The target is D-alanyl carrier protein from Lachnospiraceae.

Target sequence: MKEDILEILAELCEDEVVKEEEDVELFESGLLDSMAYLELLMEIETRLGITISPSEVSKDDINTPAKFVEFVMNKA

Starting antibody Fv, numbered sequentially along each chain: VH: EVQLVESGGGLVQPGGSLRLSCAASGFDINKDIIHWVRQAPGKGLEWVAYILHLPRFRDYADSVKGRFTISADTSKNTAYLQMNSLRAEDTAVYYCARLGKLLRRRRGEERYYWGQGTLVTVSS VL: DIQMTQSPSSLSASVGDRVTITCRASQDIADALAWYQQKPGKAPKLLIYSASNLASGVPSRFSGSGSGTDFTLTISSLQPEDFATYYCQQRQQLPLTFGQGTKVEIK

Here is the predicted structure of the unmutated complex.
């Protein structure tokens, strides 16, 4: 589960750093923007079956790989 | 070749309704974010709405929220903008567009595409 | 909402001039900034994405720079086909917002 979430995140960020540095800030670094983030949530649903609506998430709650993984796993 | 073609614009009275269509070819609309952007005559660009093909993946600019509804029919590869309770300030050329870098996606030419636009005039 | 403020609103220039247009975001948008060119009666055309990356088919006289809140589009030597209106656009967060535009006119 965690590895699958990180693989999807790395694909959308186009950078493997998100697997290595779990505390890197995703939005301030430019690894994600609002449109890549929307696609990320859709890929999580289509590939892992976990539904996350864009409206239910604050960027501050998922702005690192560690936080994002924890959020997705709590929704599983 | 990627193409986006808008249709459905025209003249309508205040309070009226129109439905705009955005027919896509060269890609599946269920694999990308489709936006509507409008431009009033002689004015700048204003983002209106987006849709990504799942129902909860859509949102609107505050200026149109509650009056406009974006939708898609993947079997026709077409997005729609239903515009209700139209006002004079909704008068604009309406573009559908792909407005973004999908980092894992295709070559640059397929990342940003705009249709030709369709004119909506709201006037008595 | 993130406001995008362009400067100047218009400018007059001659062929061969160096032209600089600035765009300021009301909050940090990292490099999530695009520049578009629009000619009358046409849809906008992408010039620069991610603040500094030249879009496919765009002449190298166009360049973009900046990050955070302050961004610049530069045309190193203005050509006749560059007389148009230019817009910046942020995609850091929804709603997507554009600058008000900069009209570049022939002097």
């Amino acid at each position: 589960m965690k590895e699958d979430i990180l693989e999807i995140l790395a694909e959308l960020c186009e950078d493997e750093v998100v697997k290595e540095e779990e505390d890197v800030e995703l939005f301030e670094s430019g690894l994600l923007d609002s449109m890549a983030y929307l696609e990320l949530l859709m890929e999580i649903e289509t590939r892992l079956g976990i539904t996350i609506s864009p409206s239910e998430v604050s960027k501050d709650d998922i702005n690192t790989p560690a936080k994002f993984v924890e959020f997705v796993m709590n929704k599983a | 070749e990627v193409q986006l073609v808008e249709s459905g614009g025209g003249l309508v009275q205040p309070g009226g309704s129109l439905r705009l269509s955005c027919a896509a070819s060269g890609f599946d609309i269920n694999k990308d974010i489709i936006h509507w952007v409008r431009q009033a005559p002689g004015k700048g660009l204003e983002w209106v709405a987006y849709i990504l093909h799942l129902p909860r993946f859509r949102d609107y600019a505050d200026s149109v929220k509650g009056r406009f509804t974006i939708s898609a029919d993947t079997s026709k590869n077409t997005a729609y903008l239903q515009m209700n309770s139209l006002r004079a300030e909704d008068t604009a050329v309406y573009y559908c567009a792909r407005l973004g870098k999908l980092l894992r996606r295709r070559r640059g030419e397929e990342r940003y595409y705009w249709g030709q636009g369709t004119l909506v005039t709201v006037s008595s | 909402d993130i406001q995008m403020t362009q400067s100047p609103s218009s400018l007059s220039a001659s062929v061969g001039d160096r032209v600089t247009i600035t765009c300021r975001a009301s909050q940090d948008i990292a490099d999530a900034l695009a520049w578009y060119q629009q000619k009358p009666g046409k849809a906008p055309k992408l010039l620069i994405y991610s603040a500094s990356n030249l879009a496919s088919g765009v002449p190298s006289r166009f360049s973009g720079s900046g990050s955070g809140t302050d961004f610049t589009l530069t045309i190193s030597s203005l050509q006749p086909e560059d007389f148009a209106t230019y817009y910046c656009q942020q995609r850091q967060q929804l709603p997507l917002t554009f600058g008000q535009g900069t009209k570049v006119e022939i002097k």

All structures here are computed, and each effect comes from comparing predicted interfaces, not from measurement.

## Candidate 1: L:R91Q

Binder residues carry H: (heavy) or L: (light), and target residues have no prefix. Each candidate is built on the reference, the best design so far.

In the starting design, L:Arg91 forms a salt bridge with Asp33, lies against Met35 and hydrogen-bonds to Ser34 through its backbone. Once L:R91Q is in the sequence, predicted affinity is essentially unchanged, so the reference stays. Glutamine keeps only the Ser34 bonds, suggesting that the salt bridge adds little overall.

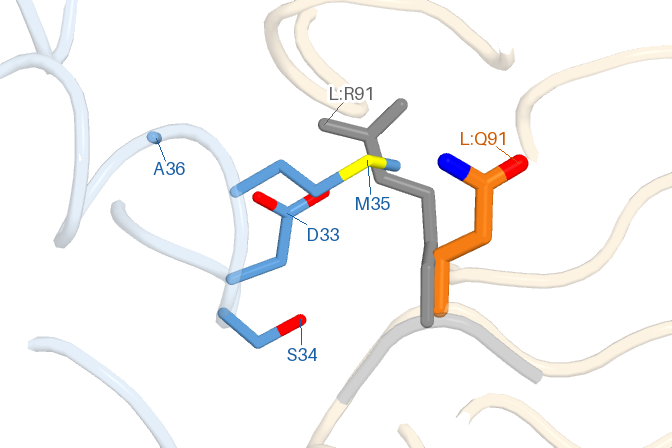
L:R91Q beside Asp33, Ser34 and Met35, with the old side chain gray, the new one orange and target residues blue. In every panel, a dashed line is a polar contact in that particular model; the discussion ignores those that don't recur across predictions.

## Candidate 2: H:L54I + H:L99I

H:Leu54 grazes Met42 and Glu45, while H:Leu99 brushes Met35. Against the reference, H:L54I + H:L99I is predicted to bind about equally well. H:Ile54 rests against Glu45 and H:Ile99 remains marginal. Both preserve size and hydrophobicity, though opposing effects could also cancel.

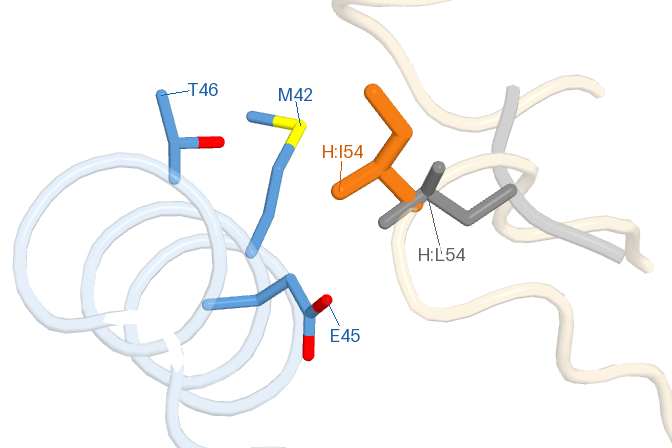
H:L54I with Met42, Glu45 and Thr46.

## Candidate 3: L:L96K

L:Leu96 only just reaches Ser34 and Met35. With L:L96K, predicted affinity falls sharply. The modelled complex is too uncertain to assign new contacts. One possibility is that lysine's charge is costly to bury beside nonpolar Met35.

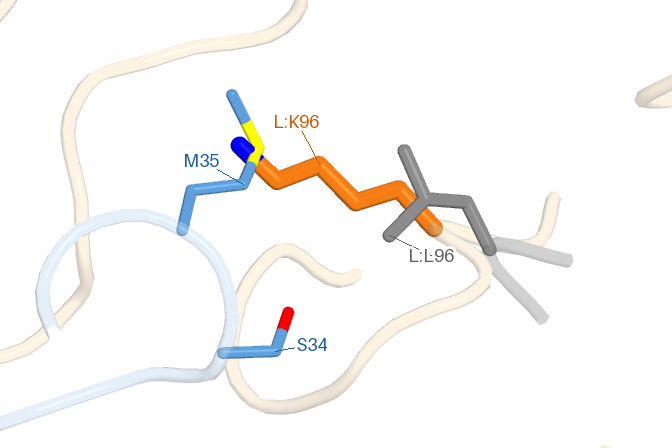
L:L96K laid onto the reference pose, near Ser34 and Met35.

## Candidate 4: H:L54E + H:G100S

H:Leu54 skims Met42 and Glu45, and H:Gly100 has no consistent partner. Once H:L54E + H:G100S is in place, affinity is expected to stay about the same. The glutamate makes no lasting contact and the serine scarcely reaches Glu39, so neither appears to add a useful interaction.

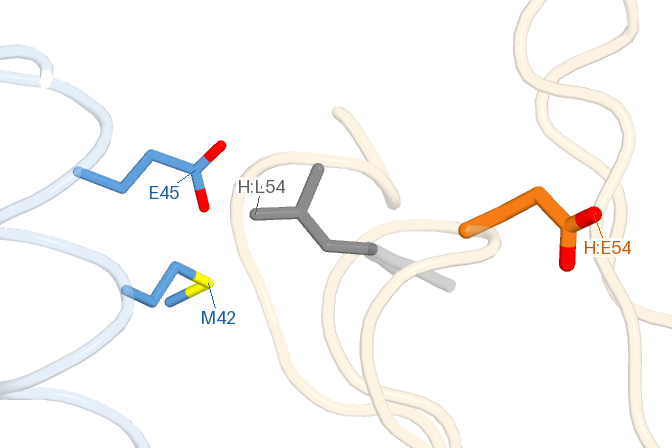
H:L54E with Met42 and Glu45.

## Candidate 5: L:R91Y

This mutation puts an aromatic ring in place of L:Arg91, which engages Asp33, Ser34 and Met35. Compared with the reference, L:R91Y gives stronger predicted binding and is carried forward.

Tyrosine gives up the salt bridge but keeps the Ser34 bonds and, unlike glutamine, still covers Asp33 and Met35. Its ring probably supplies packing without the cost of burying a flexible, charged side chain.

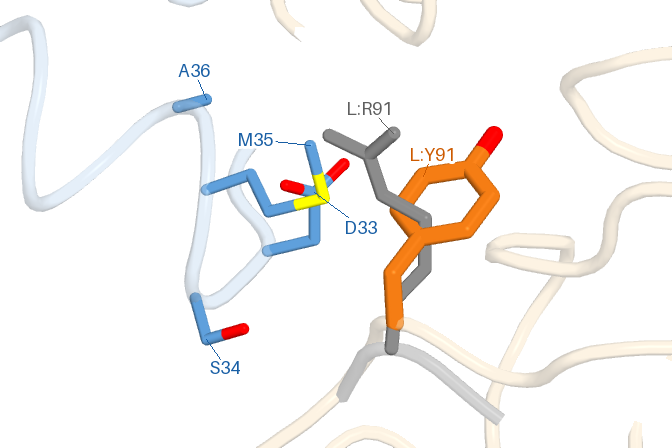
L:R91Y beside Asp33, Ser34, Met35 and Ala36.

## Candidate 6: H:L54I

In the new reference, H:Leu54 lies against Glu45. With H:L54I alone, computed affinity rises, and this candidate becomes the reference.

Isoleucine merely grazes Met42, while H:Ile33 gains contact with Met35, so the benefit may be indirect. The earlier neutral result could reflect either the accompanying H:L99I or the absence of L:Tyr91.

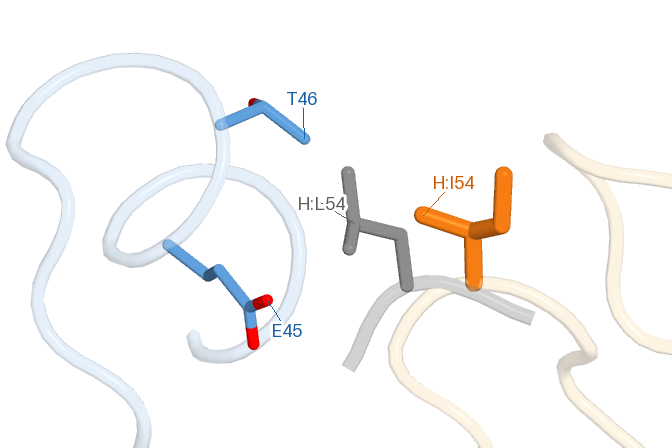
H:L54I with Glu45 and Thr46.

## Candidate 7: L:L94G

L:Leu94 lightly touches Ser34 and Leu38. Once L:L94G removes its side chain, predicted affinity is much lower. Glycine no longer reaches Leu38, and the H:Ile33–Met35 and H:Pro55–Glu45 contacts disappear. Leucine may support the surrounding fit, or glycine may make CDR-L3 too flexible.

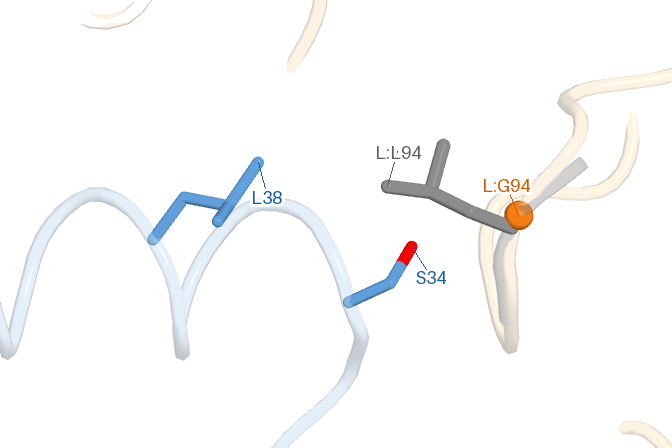
L:L94G with Ser34 and Leu38.

## Candidate 8: H:K101R + L:A30V

H:Lys101 contacts Leu12 and forms a salt bridge with Glu39, while L:Ala30 brushes Glu28 and Gly30. Against the reference, H:K101R + L:A30V is predicted to bind more strongly, and both mutations are kept.

Arginine preserves lysine's interactions and adds Ala36, and valine settles onto Gly30. Both larger side chains plausibly fill space, but their contributions cannot be separated.

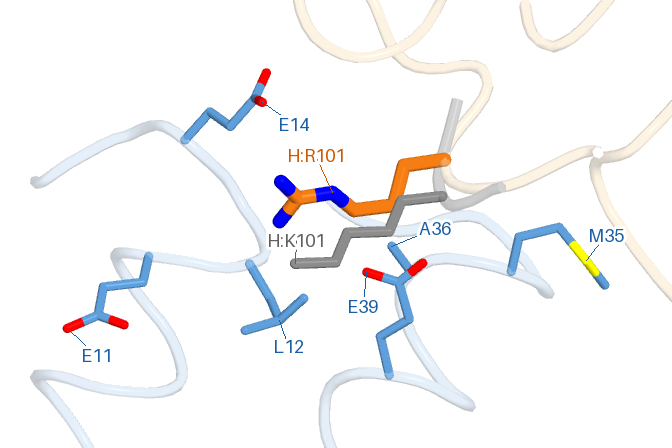
H:K101R among Leu12, Met35, Ala36 and Glu39.

## Candidate 9: H:K31R

H:Lys31, in CDR-H1, makes only glancing contact with Met42. With H:K31R, modelled affinity rises, giving a new reference. Arginine reaches Thr46 as well as Met42. Its broader tip may help, but such faint contacts do not clearly explain the gain.

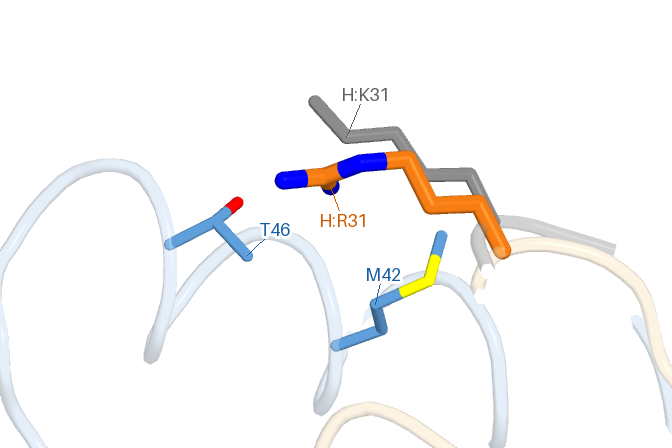
H:K31R with Met42 and Thr46.

## Candidate 10: H:Y50S

H:Tyr50 sits against Leu38. Once H:Y50S is introduced, affinity is expected to be far lower. Serine has no stable contact, and its CDR-H2 neighbours rearrange, with H:Leu52 losing Met42 and H:Phe57 losing Leu41. A small polar residue probably leaves this hydrophobic patch poorly covered.

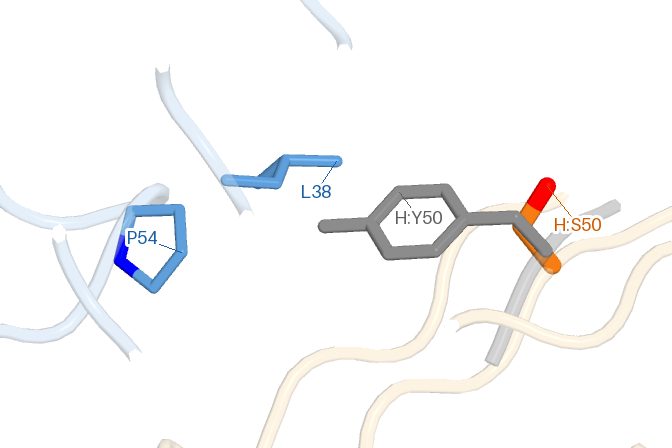
H:Y50S with Leu38 and Pro54.

## Candidate 11: H:G100L

H:Gly100 now lies just within reach of Met35 and Glu39. Relative to the reference, H:G100L gives much weaker predicted binding. Leucine engages them no more closely, while adjacent H:Arg101 loses its packing against Glu39. The added bulk may distort CDR-H3, since the smaller serine was tolerated in an earlier pair.

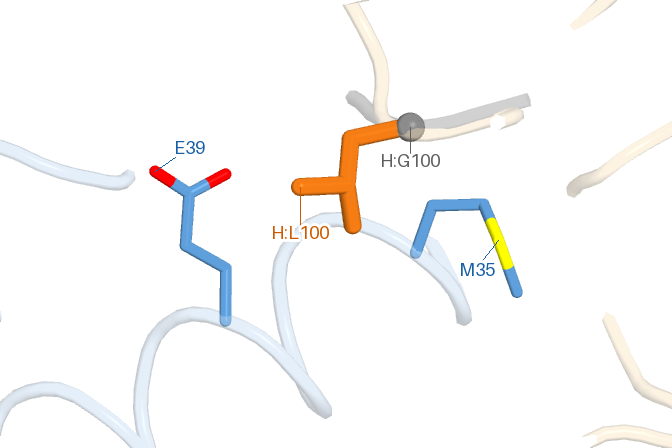
H:G100L with Met35 and Glu39.

## Candidate 12: H:L99R + H:L102G

H:Leu99 brushes Met35, and H:Leu102 grazes Glu14. With H:L99R + H:L102G, predicted affinity falls. H:Arg99 fits more closely against Met35, but H:Gly102 has no regular partner, and the H:Arg101–Glu39 and H:Arg105–Asp15 salt bridges break. Either mutation could be unsettling the loop.

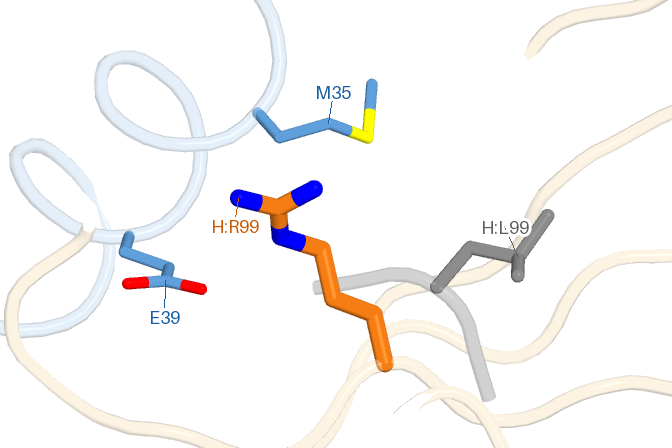
H:L99R with Met35 and Glu39.

## Candidate 13: H:R101S

H:Arg101 spans Leu12, Met35 and Ala36, and holds Glu39 through a salt bridge and a backbone hydrogen bond. Once H:R101S is in the sequence, computed affinity is lower. Serine retains only Met35 and Ala36, apparently lacking the length and charge to engage the others.

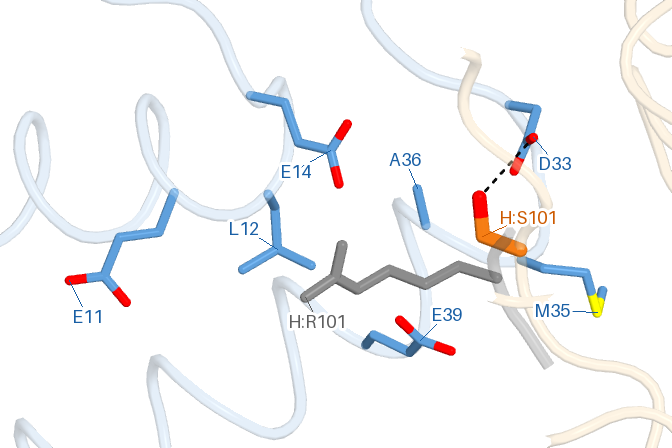
H:R101S among Leu12, Met35, Ala36 and Glu39.

## Candidate 14: H:Y50L

Here leucine replaces H:Tyr50, the ring resting on Leu38. Set against the reference, H:Y50L is roughly equivalent in predicted affinity, and tyrosine stays. Leucine maintains the Leu38 contact that serine lost, suggesting that hydrophobic bulk matters here more than the ring or hydroxyl.

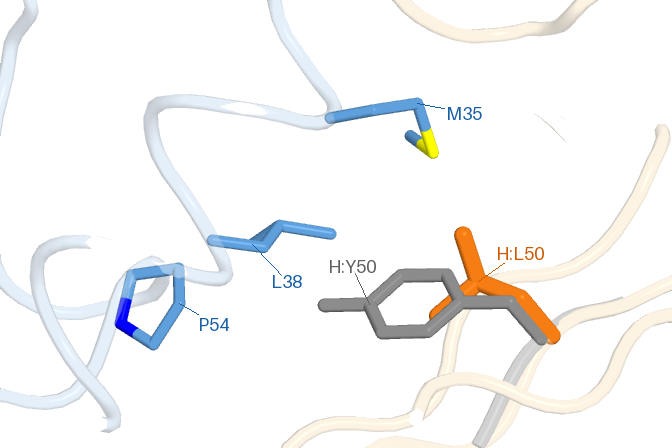
H:Y50L with Met35, Leu38 and Pro54.

## Candidate 15: H:R101S + H:L102R

This pair moves the arginine from H:101, where it bridges to Glu39, to H:102, where leucine skims Glu14. With H:R101S + H:L102R, modelled affinity falls.

H:Arg102 contacts Gly30, Leu32 and Asp33, adding hydrogen bonds, while H:Ser101 keeps only Met35. These interactions with the target's loop seemingly cannot replace those lost around Glu39.

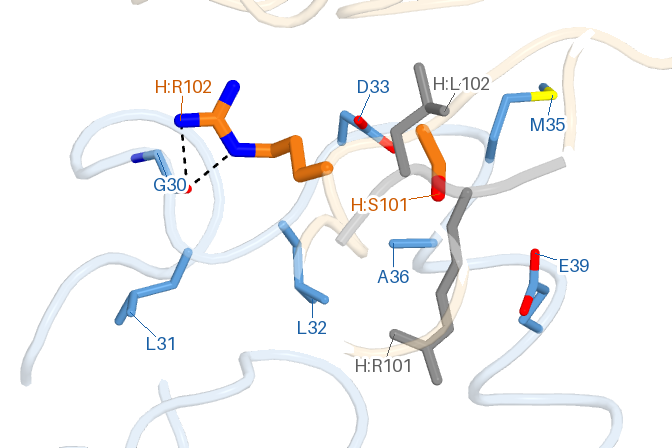
H:R101S + H:L102R with Gly30, Leu32, Asp33, Met35 and Glu39.

## Candidate 16: L:Y91L

L:Tyr91 lies against Asp33 and bonds to Ser34 through its backbone. Once L:Y91L is made, predicted affinity is far lower. Leucine loses Asp33 and the bond to the Ser34 backbone, and H:Arg101 also sheds contacts. A branched aliphatic side chain may fit poorly here, disturbing a backbone arrangement that arginine, glutamine and tyrosine all support.

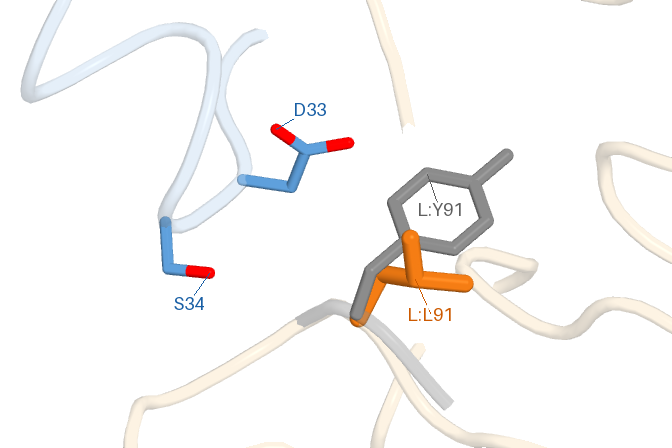
L:Y91L with Asp33 and Ser34.

## Candidate 17: H:R101A

This mutation trims H:Arg101, the partner of Leu12, Met35, Ala36 and Glu39, to a methyl group. Versus the reference, H:R101A is predicted to bind more weakly. Alanine makes no persistent contact, and neighbouring residues lose interactions with Glu14 and Asp15. As with serine, the losses suggest that arginine anchors CDR-H3.

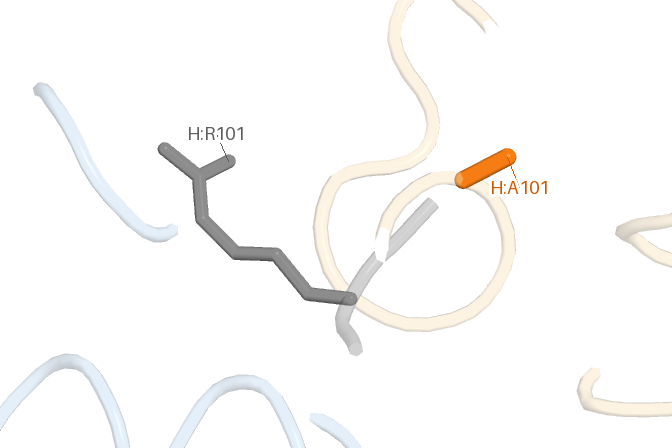
H:R101A, with the reference binder laid onto the new pose.

## Candidate 18: H:L103I

H:Leu103 rests on Glu14. With H:L103I, expected affinity falls. Isoleucine loses that contact, and the backbone bond from H:Arg104 to Glu14 goes too. Branching nearer the backbone may shift the loop even though side-chain size is conserved.

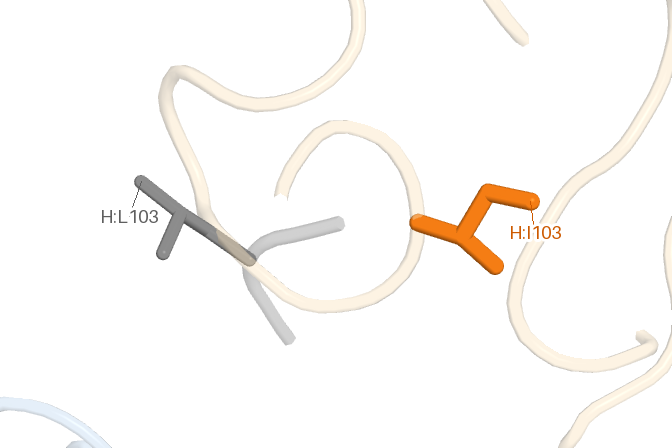
H:L103I, with the reference binder superimposed on the new pose.

## The resulting design

The best design overall is candidate 9, carrying H:K31R + H:L54I + H:K101R + L:A30V + L:R91Y. Its interface is confidently modelled, and its predicted binding is much stronger than the starting design's.

Final sequence: VH: EVQLVESGGGLVQPGGSLRLSCAASGFDINRDIIHWVRQAPGKGLEWVAYILHIPRFRDYADSVKGRFTISADTSKNTAYLQMNSLRAEDTAVYYCARLGRLLRRRRGEERYYWGQGTLVTVSS VL: DIQMTQSPSSLSASVGDRVTITCRASQDIVDALAWYQQKPGKAPKLLIYSASNLASGVPSRFSGSGSGTDFTLTISSLQPEDFATYYCQQYQQLPLTFGQGTKVEIK

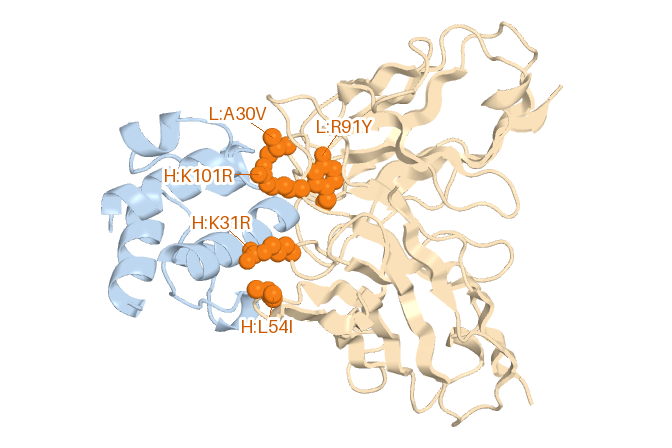
The final complex, with the target pale blue, the binder pale orange and mutated side chains as orange spheres.

## What this target wants

The predictions favor hydrophobic coverage of the helix bearing Met35, Leu38, Leu41 and Met42, supplied chiefly by H:Ile33, H:Tyr50, H:Leu52 and H:Phe57. At H:50, leucine serves about as well as tyrosine. At L:91, they favor tyrosine against Asp33, with the backbone bonds to Ser34 intact.

Acidic Glu14, Asp15 and Glu39 suit a positively charged CDR-H3, with arginine at H:101 reaching Glu39 and leucine at H:103 beside Glu14. At the edges, H:Arg31 and H:Ile54 are favored, while L:Val30 is supported only as part of a pair.

The predictions argue against a small polar residue at H:50, bulk at H:100, a short side chain at H:101, isoleucine at H:103, leucine at L:91, glycine at L:94 and lysine at L:96. Several of these positions hardly touch the target, so sparse contact does not mean a residue is free to change.